User: A tryptophan sits among leucines and polar residues on a helical face of my target, a Sel1 repeat family protein from Gammaproteobacteria.

The target sequence: MNIRASFTAASLVALSLFMFELNASDFDKQQRPKVESESQNQLATMALSEAYYGDSAAQIEIGHRYLTGDGVEKDEKKAARWFEIAALDGDPEAQTQLALLYASGTGVNQNYSQAIVWLGKAAKQDHDDALDLLHWMSQAAH

The starting nanobody: QVQLVESGGGLVQPGRSLRLSCAASGYLSKFNIHAWYRQAPGKQRELVASIISTGLTNYADSVKGRFTISRDNGKNTVYLQMNSLKPEDTAVYYCNVGSRSYWGQGTQVTVSS

Predicted structure:
């Protein structure tokens, strides 16, 4: 298996720009919370490492951690960027998560048209969550 | 692989409140859609409320303004706050995750004077 075969040129550019931003902000390593928080910090560090190597599952995991502040400081914009990197590489779960962020305006400006486009890309891959969400959105009154 | 545990049901008088909880465990604790359904005796199971992972919600007309679905992002737990309960709300309430037919065992809610 070729590790780099899963990357598109667009996803590599996005990852490079994002890695520059991450490196500039990573100075505070002083406060390690208690044992439970150390476990979550270790898991987040592992996910970040694997996300940097292009593992889309890890990119999705770290995206979720940034949404909730689990093992990292909460940052919805970083969450959206990690989901976008994996989504541009074709991962249907990442495409679904990015669509949800566009639908709610979380980490990105709200844009229902973009949400539908990204859900459509995931649904074309028979991603069950994307199919379910398209159905849910067609029936929602709010 | 995914286990759903409902709690918080019981017998209450009309006008009172209950809060139902649904804890998801197992491998897929990060589902995008969570829902509460209910089934009264002799009736079909009906959607009560649903929430997606971003916080957007959908409600049955019969419960709008009285029931609130919410999610604790850190615990993979979904709640149904049921205010101003009516005898017509008497049913078994089921937690559902996604369209994959993962269902809890149900919790009985009885609203009776």
């Amino acid at each position: 298996m070729n590790i780099r075969a899963s990357f598109t040129a667009a996803s590599l550019v996005a990852l490079s720009l994002f890695m520059f931003e991450l490196n500039a902000s990573d100075f505070d390593k002083q406060q390690r919370p208690k044992v439970e928080s150390e476990s979550q910090n270790q898991l987040a560090t592992m996910a970040l490492s694997e996300a940097y190597y292009g593992d889309s599952a890890a990119q999705i995991e770290i995206g979720h951690r940034y949404l909730t502040g689990d093992g990292v400081e909460k940052d919805e914009k970083k969450a959206a960027r990690w989901f976008e990197i994996a989504a541009l590489d074709g991962d249907p779960e990442a495409q679904t998560q990015l669509a949800l962020l566009y639908a709610s305006g979380t980490g990105v400006n709200q844009n229902y048209s973009q949400a539908i486009v990204w859900l459509g890309k995931a649904a074309k891959q028979d991603h069950d969550d994307a199919l379910d969400l398209l159905h849910w959105m067609s029936q929602a009154a709010h | 692989q995914v286990q759903l545990v409902e709690s918080g049901g019981g017998l209450v008088q009309p006008g009172r409140s209950l809060r139902l909880s649904c804890a998801a465990s197992g491998y897929l604790s990060k589902f995008n859609i969570h829902a509460w359904y209910r089934q009264a005796p002799g009736k079909q199971r009906e959607l009560v409320a649903s929430i997606i992972s971003t916080g957007l919600t959908n409600y049955a007309d019969s419960v709008k303004g009285r029931f609130t679905i919410s999610r604790d992002n850190g615990k993979n737990t979904v709640y149904l706050q049921m205010n101003s309960l009516k005898p017509e709300d008497t049913a078994v309430y089921y937690c559902n995750v996604g369209s994959r037919s993962y269902w809890g065992q149900g919790t009985q809610v009885t609203v009776s004077s």

How do they meet?

Reply: Every structure and outcome here is computed from models of the complex, not measured. With each chain numbered sequentially, rather than by an antibody scheme, the binder's CDR2 lies against target Trp136 and Leu100, CDR1 reaches Gln97 and Asp129, and CDR3 meets Asp132.

User: Consider Ile52Leu with Leu56Met in CDR2. Both original residues touch target Trp136, and Ile52 also meets Leu100 and Leu133. Does the pair raise, lower, or preserve binding?

Reply: It raises predicted binding, and this design becomes the running best. Leu52 gives up target Leu100 but keeps Leu133 and Trp136, while Met56 adds Ala103. Methionine's longer, flexible chain may fit better, though either mutation could be responsible.

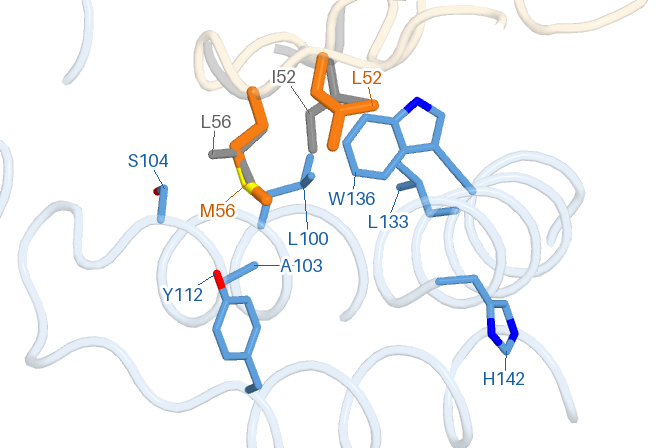
Ile52Leu and Leu56Met, with old side chains gray, new ones orange, and target residues including Ala103, Leu133 and Trp136 blue. These views use one predicted model apiece and draw its polar contacts as dashes; only those that persist from model to model count as bonds in the text.

User: In CDR1, Asn32 hydrogen-bonds to target Gln97 and Asp129, and Ile33 rests against Asp132 and Leu133. Would Asn32Val with Ile33Leu make a stronger or weaker candidate?

Reply: Far weaker, the prediction suggests, with no reliable placement on the target. Valine cannot form the amide's hydrogen bonds, which is a plausible cause.

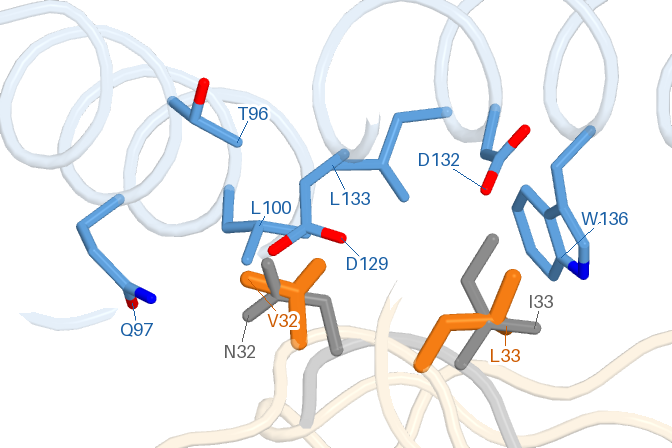
Asn32Val and Ile33Leu near target Gln97, Asp129 and Leu133.

User: What happens to affinity with Asn32Leu and Ser50His? Besides Asn32's bonds, this involves a hydrogen bond from binder Ser50 to target Trp136.

Reply: Predicted affinity falls sharply, and no convincing complex emerges. Leucine lacks a polar tip and histidine is much bulkier than serine, so either could disrupt the bonding.

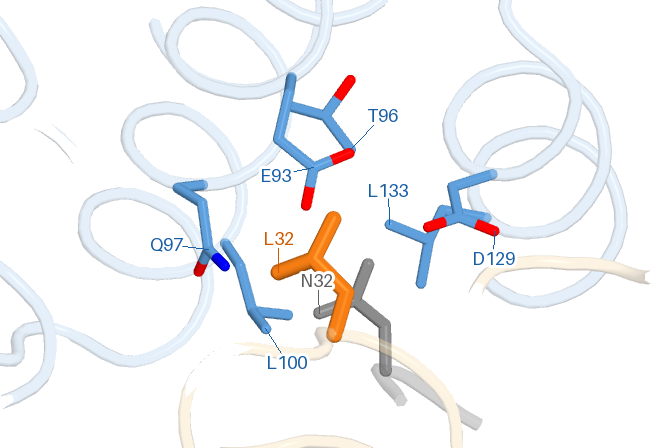
Asn32Leu beside target Gln97, Leu100 and Asp129.

User: Consider Ser50Asp with Arg100Lys. Ser50 bonds to target Trp136, and the binder's CDR3 Arg100 forms a salt bridge with target Asp132. How does binding respond?

Reply: Modelled binding drops steeply, again without a trustworthy pose. Lysine keeps the positive charge, so suspicion leans toward placing a charged aspartate beside the indole ring, but the effects are not separated.

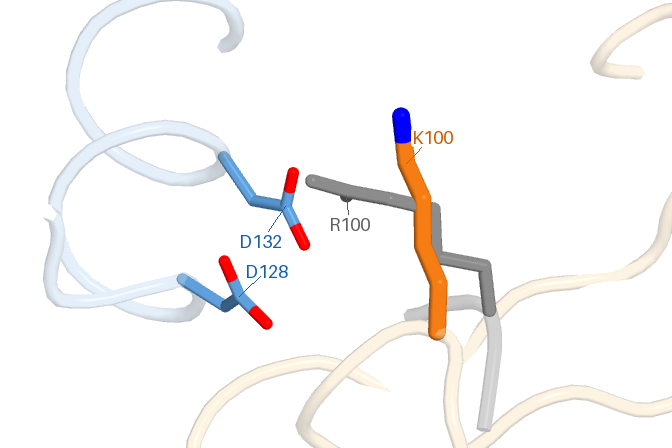
Binder Arg100Lys with target Asp128 and Asp132.

User: Binder Leu52 contacts target Leu133 and Trp136. Would Leu52Val alone be stronger or weaker?

Reply: Much weaker, by prediction, and its position on the target is uncertain. Valine is a carbon shorter and may leave this hydrophobic space underfilled.

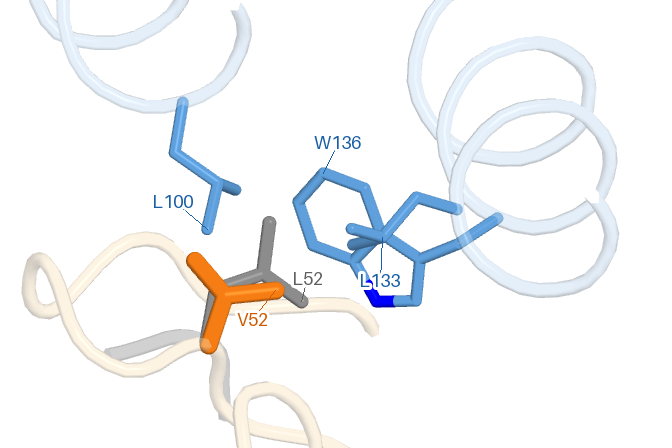
Leu52Val among target Leu100, Leu133 and Trp136.

User: Thr54 in CDR2 lies against target Leu100 and Ser104. What happens to affinity with Thr54Val?

Reply: Computed affinity rises, and Val54 joins the running best. It touches the same residues. Exchanging a hydroxyl for a methyl preserves the shape and probably suits the neighboring leucine better.

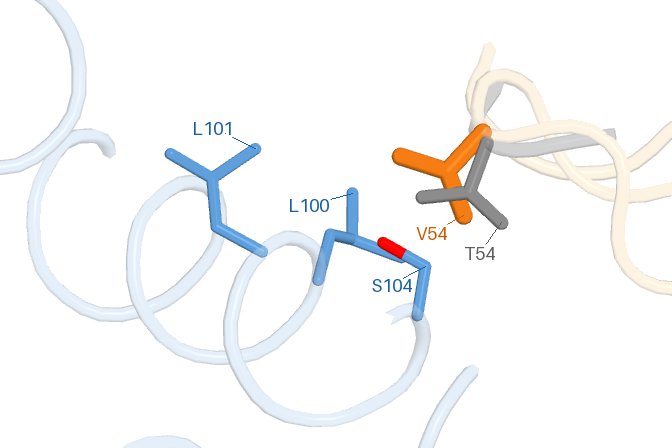
Thr54Val beside target Leu100, Leu101 and Ser104.

User: Consider Asn32Tyr with Thr57Trp. Binder Asn32 bonds to target Gln97 and Asp129 and touches Leu100 and Leu133, while binder Thr57 only grazes Trp136. Is binding raised, lowered, or preserved?

Reply: Lowered, in the model. Tyr32 touches more of the target and hydrogen-bonds to Glu93 and Gln97, but loses the bond to Asp129. Trp57 still hardly reaches Trp136. The lost bond may matter more than the added surface.

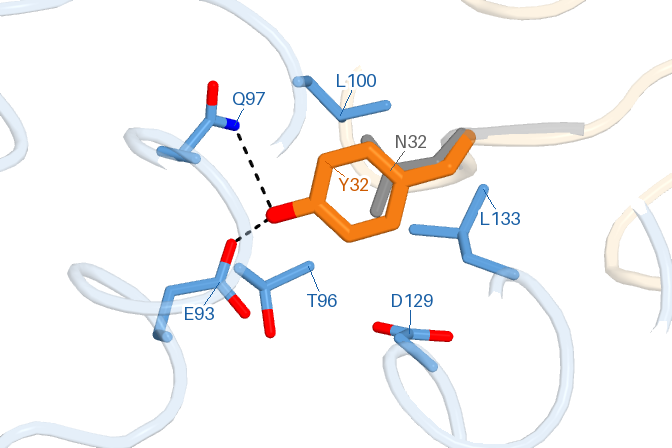
Asn32Tyr with target Glu93, Gln97 and Asp129.

User: Binder Ile33 meets target Asp132, Leu133 and Trp136, and binder Asn58 meets Trp136 and Ala140. Would Ile33Leu with Asn58Lys be stronger or weaker?

Reply: Neither; predicted binding is about equivalent, so the running best stands. Leu33 retains only Trp136, and binder Arg100 loses its salt bridge. Meanwhile, Lys58 hydrogen-bonds to the target backbone at Trp136 and Gln139, as binder Lys64 does at His142. Gains and losses may cancel.

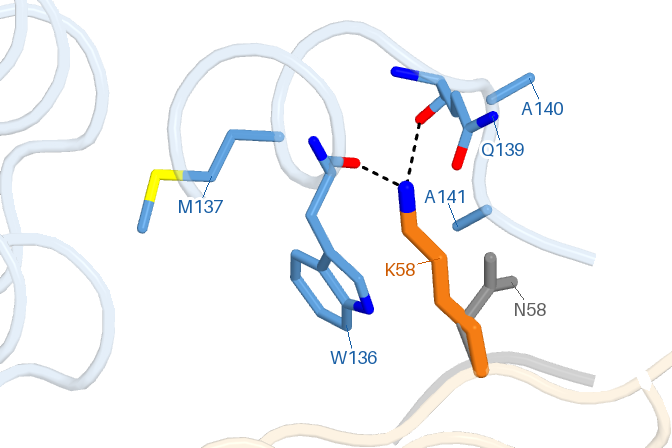
Asn58Lys near target Trp136, Gln139 and Ala140.

User: What happens to affinity when Asn32Val and Leu52Val come together? They replace the binder's link to target Gln97 and Asp129 and its leucine against Leu133 and Trp136.

Reply: Expected affinity falls a long way. Val32 stays against the target but makes neither hydrogen bond, and Val52 trades Leu133 for Leu100. Since Leu52Val fares badly alone, the missing bonds need not explain the whole drop.

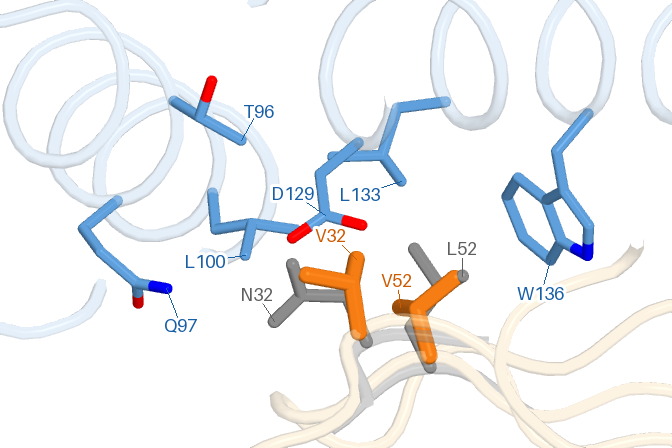
Asn32Val and Leu52Val with target Gln97, Asp129, Leu133 and Trp136.

User: Consider Asn58Leu with Gly98Trp. Binder Asn58 sits against target Trp136 and Ala140, while Gly98 in CDR3 just brushes Asp132. What does this do to binding?

Reply: It raises predicted binding, and both mutations enter the running best. Leu58 keeps the same neighbors, and Trp98 spreads across target Asp132, Trp136 and Gln139. Binder Ser50 also settles against Trp136, while Ser99 leaves Asp132. Together, the mutations plausibly enclose the target's tryptophan in more nonpolar surface.

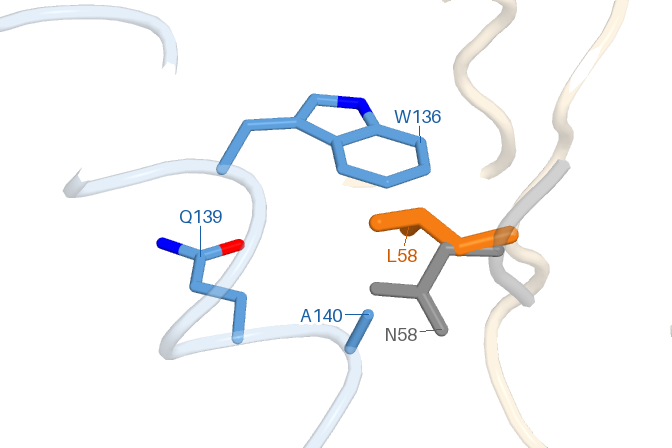
Asn58Leu beside target Trp136, Gln139 and Ala140.

User: Binder Leu52 now touches target Leu133 and Trp136, and Met56 touches Ala103, Ser104 and Trp136. Would reverting them, with Leu52Ile and Met56Leu, give a stronger or weaker candidate?

Reply: Weaker, as modelled. Ile52 keeps the same partners, but Leu56 misses Ser104. This agrees with the first comparison and may reflect methionine's reach, though the two positions again change together.

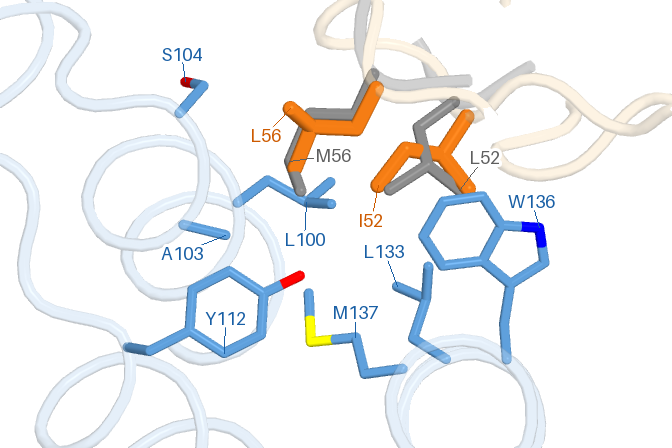
Met56Leu and Leu52Ile near target Ala103, Ser104, Leu133 and Trp136.

User: What happens to affinity with Asn32Arg and Leu58Phe? Binder Asn32 bonds to target Gln97 and Asp129, and Leu58 contacts Trp136 and Ala140.

Reply: Predicted affinity falls greatly, and the nanobody docks differently. Arg32 forms a salt bridge with target Glu50, and Phe58 meets target Gln42 and Met46. The larger side chains may not fit the original site.

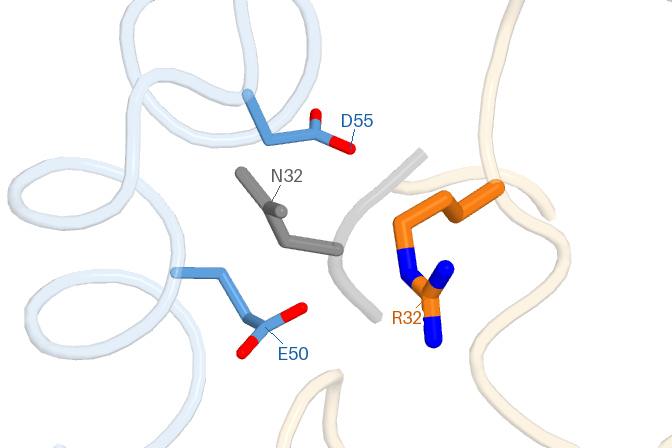
Asn32Arg near target Glu50 and Asp55, with the earlier binder superimposed on this variant's pose.

User: Consider Leu52Phe alone, replacing the binder leucine against target Leu133 and Trp136. Does it raise, lower, or preserve binding?

Reply: It lowers computed binding severely, leaving no dependable pose. With valine also faring poorly, this space seems to need a particular size and shape as well as hydrophobicity.

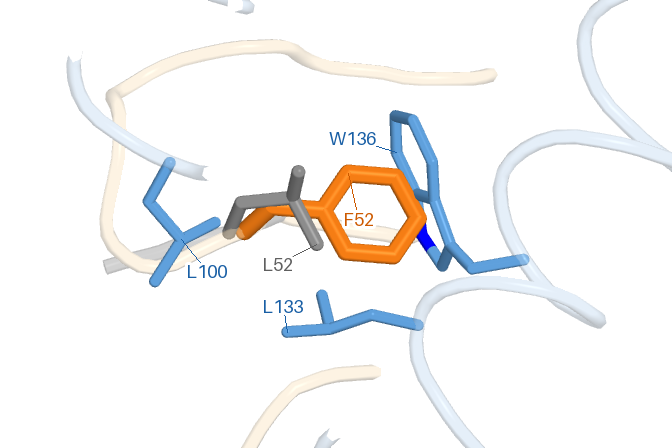
Leu52Phe overlaid on the earlier design's pose, with target Leu100, Leu133 and Trp136.

User: Binder Ile33 and Leu52 both contact target Leu133 and Trp136, and Ile33 also meets Asp132. Would Ile33Phe with Leu52Tyr be stronger or weaker?

Reply: Far weaker, it seems from the prediction, which cannot place the binder with confidence. Two aromatic rings probably crowd a patch that accommodates aliphatic chains.

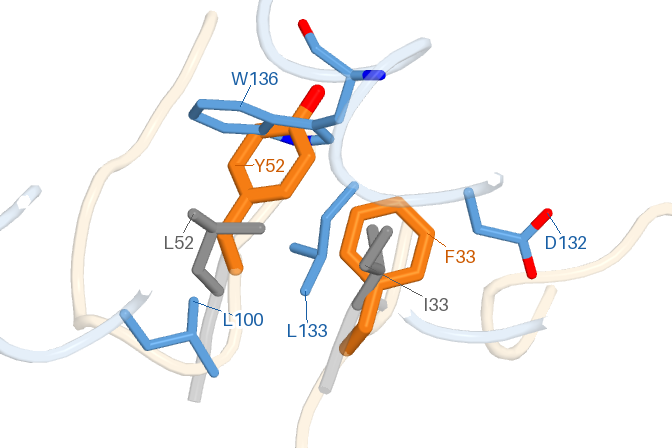
Leu52Tyr and Ile33Phe overlaid on the earlier design's pose, with target Asp132, Leu133 and Trp136.

User: What happens to affinity with Asn32His and Ser50Thr? The binder's asparagine bonds to target Gln97 and Asp129, and its serine bonds to and rests against Trp136.

Reply: Modelled affinity falls steeply, with no well-defined complex. Both replacements can hydrogen-bond, so polarity alone appears insufficient, and bulk or geometry may be the obstacle.

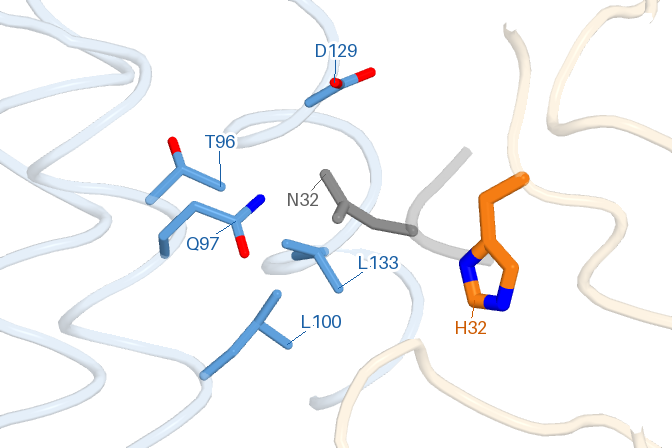
Asn32His overlaid on the earlier design's pose, with target Gln97, Leu100 and Asp129.

User: Which design is best overall?

Reply: The one carrying Ile52Leu, Thr54Val, Leu56Met, Asn58Leu and Gly98Trp. It is predicted to be a far better binder than the start, with moderate confidence in its interface.

Its sequence: QVQLVESGGGLVQPGRSLRLSCAASGYLSKFNIHAWYRQAPGKQRELVASILSVGMTLYADSVKGRFTISRDNGKNTVYLQMNSLKPEDTAVYYCNVWSRSYWGQGTQVTVSS

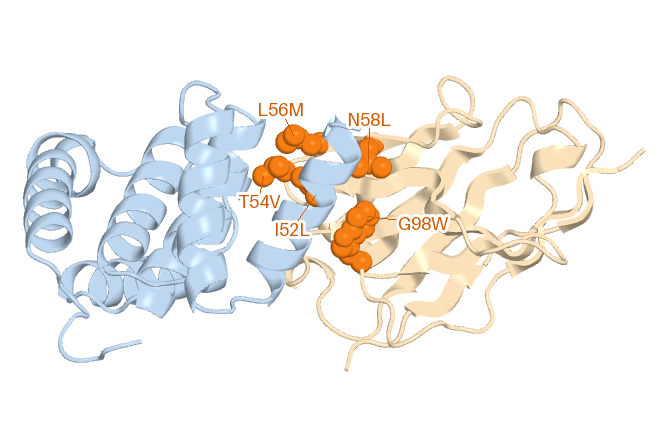
The whole final complex, with the target pale blue, the binder pale orange, and side chains that differ from the start as orange spheres.

User: What does this target want from a binder?

Reply: The predictions favor a fitted hydrophobic surface around target Trp136 and its neighbors. On the binder, that means medium aliphatic chains at Ile33 and Leu52 against target Leu133, nonpolar Val54 against Leu100, flexible Met56 reaching Ala103 and Ser104, and Leu58 and a broad Trp98 against Trp136 itself. Of the gains, only Val54's is isolated; the others come in pairs.

They also favor keeping small polar residues at binder Asn32, bonding to target Gln97 and Asp129, and Ser50, bonding to Trp136. Every design replacing either fares worse, although each carries a second mutation. They argue against adding bulk or charge at those two positions, removing their hydrogen bonds, or putting valine or an aromatic ring at position 52.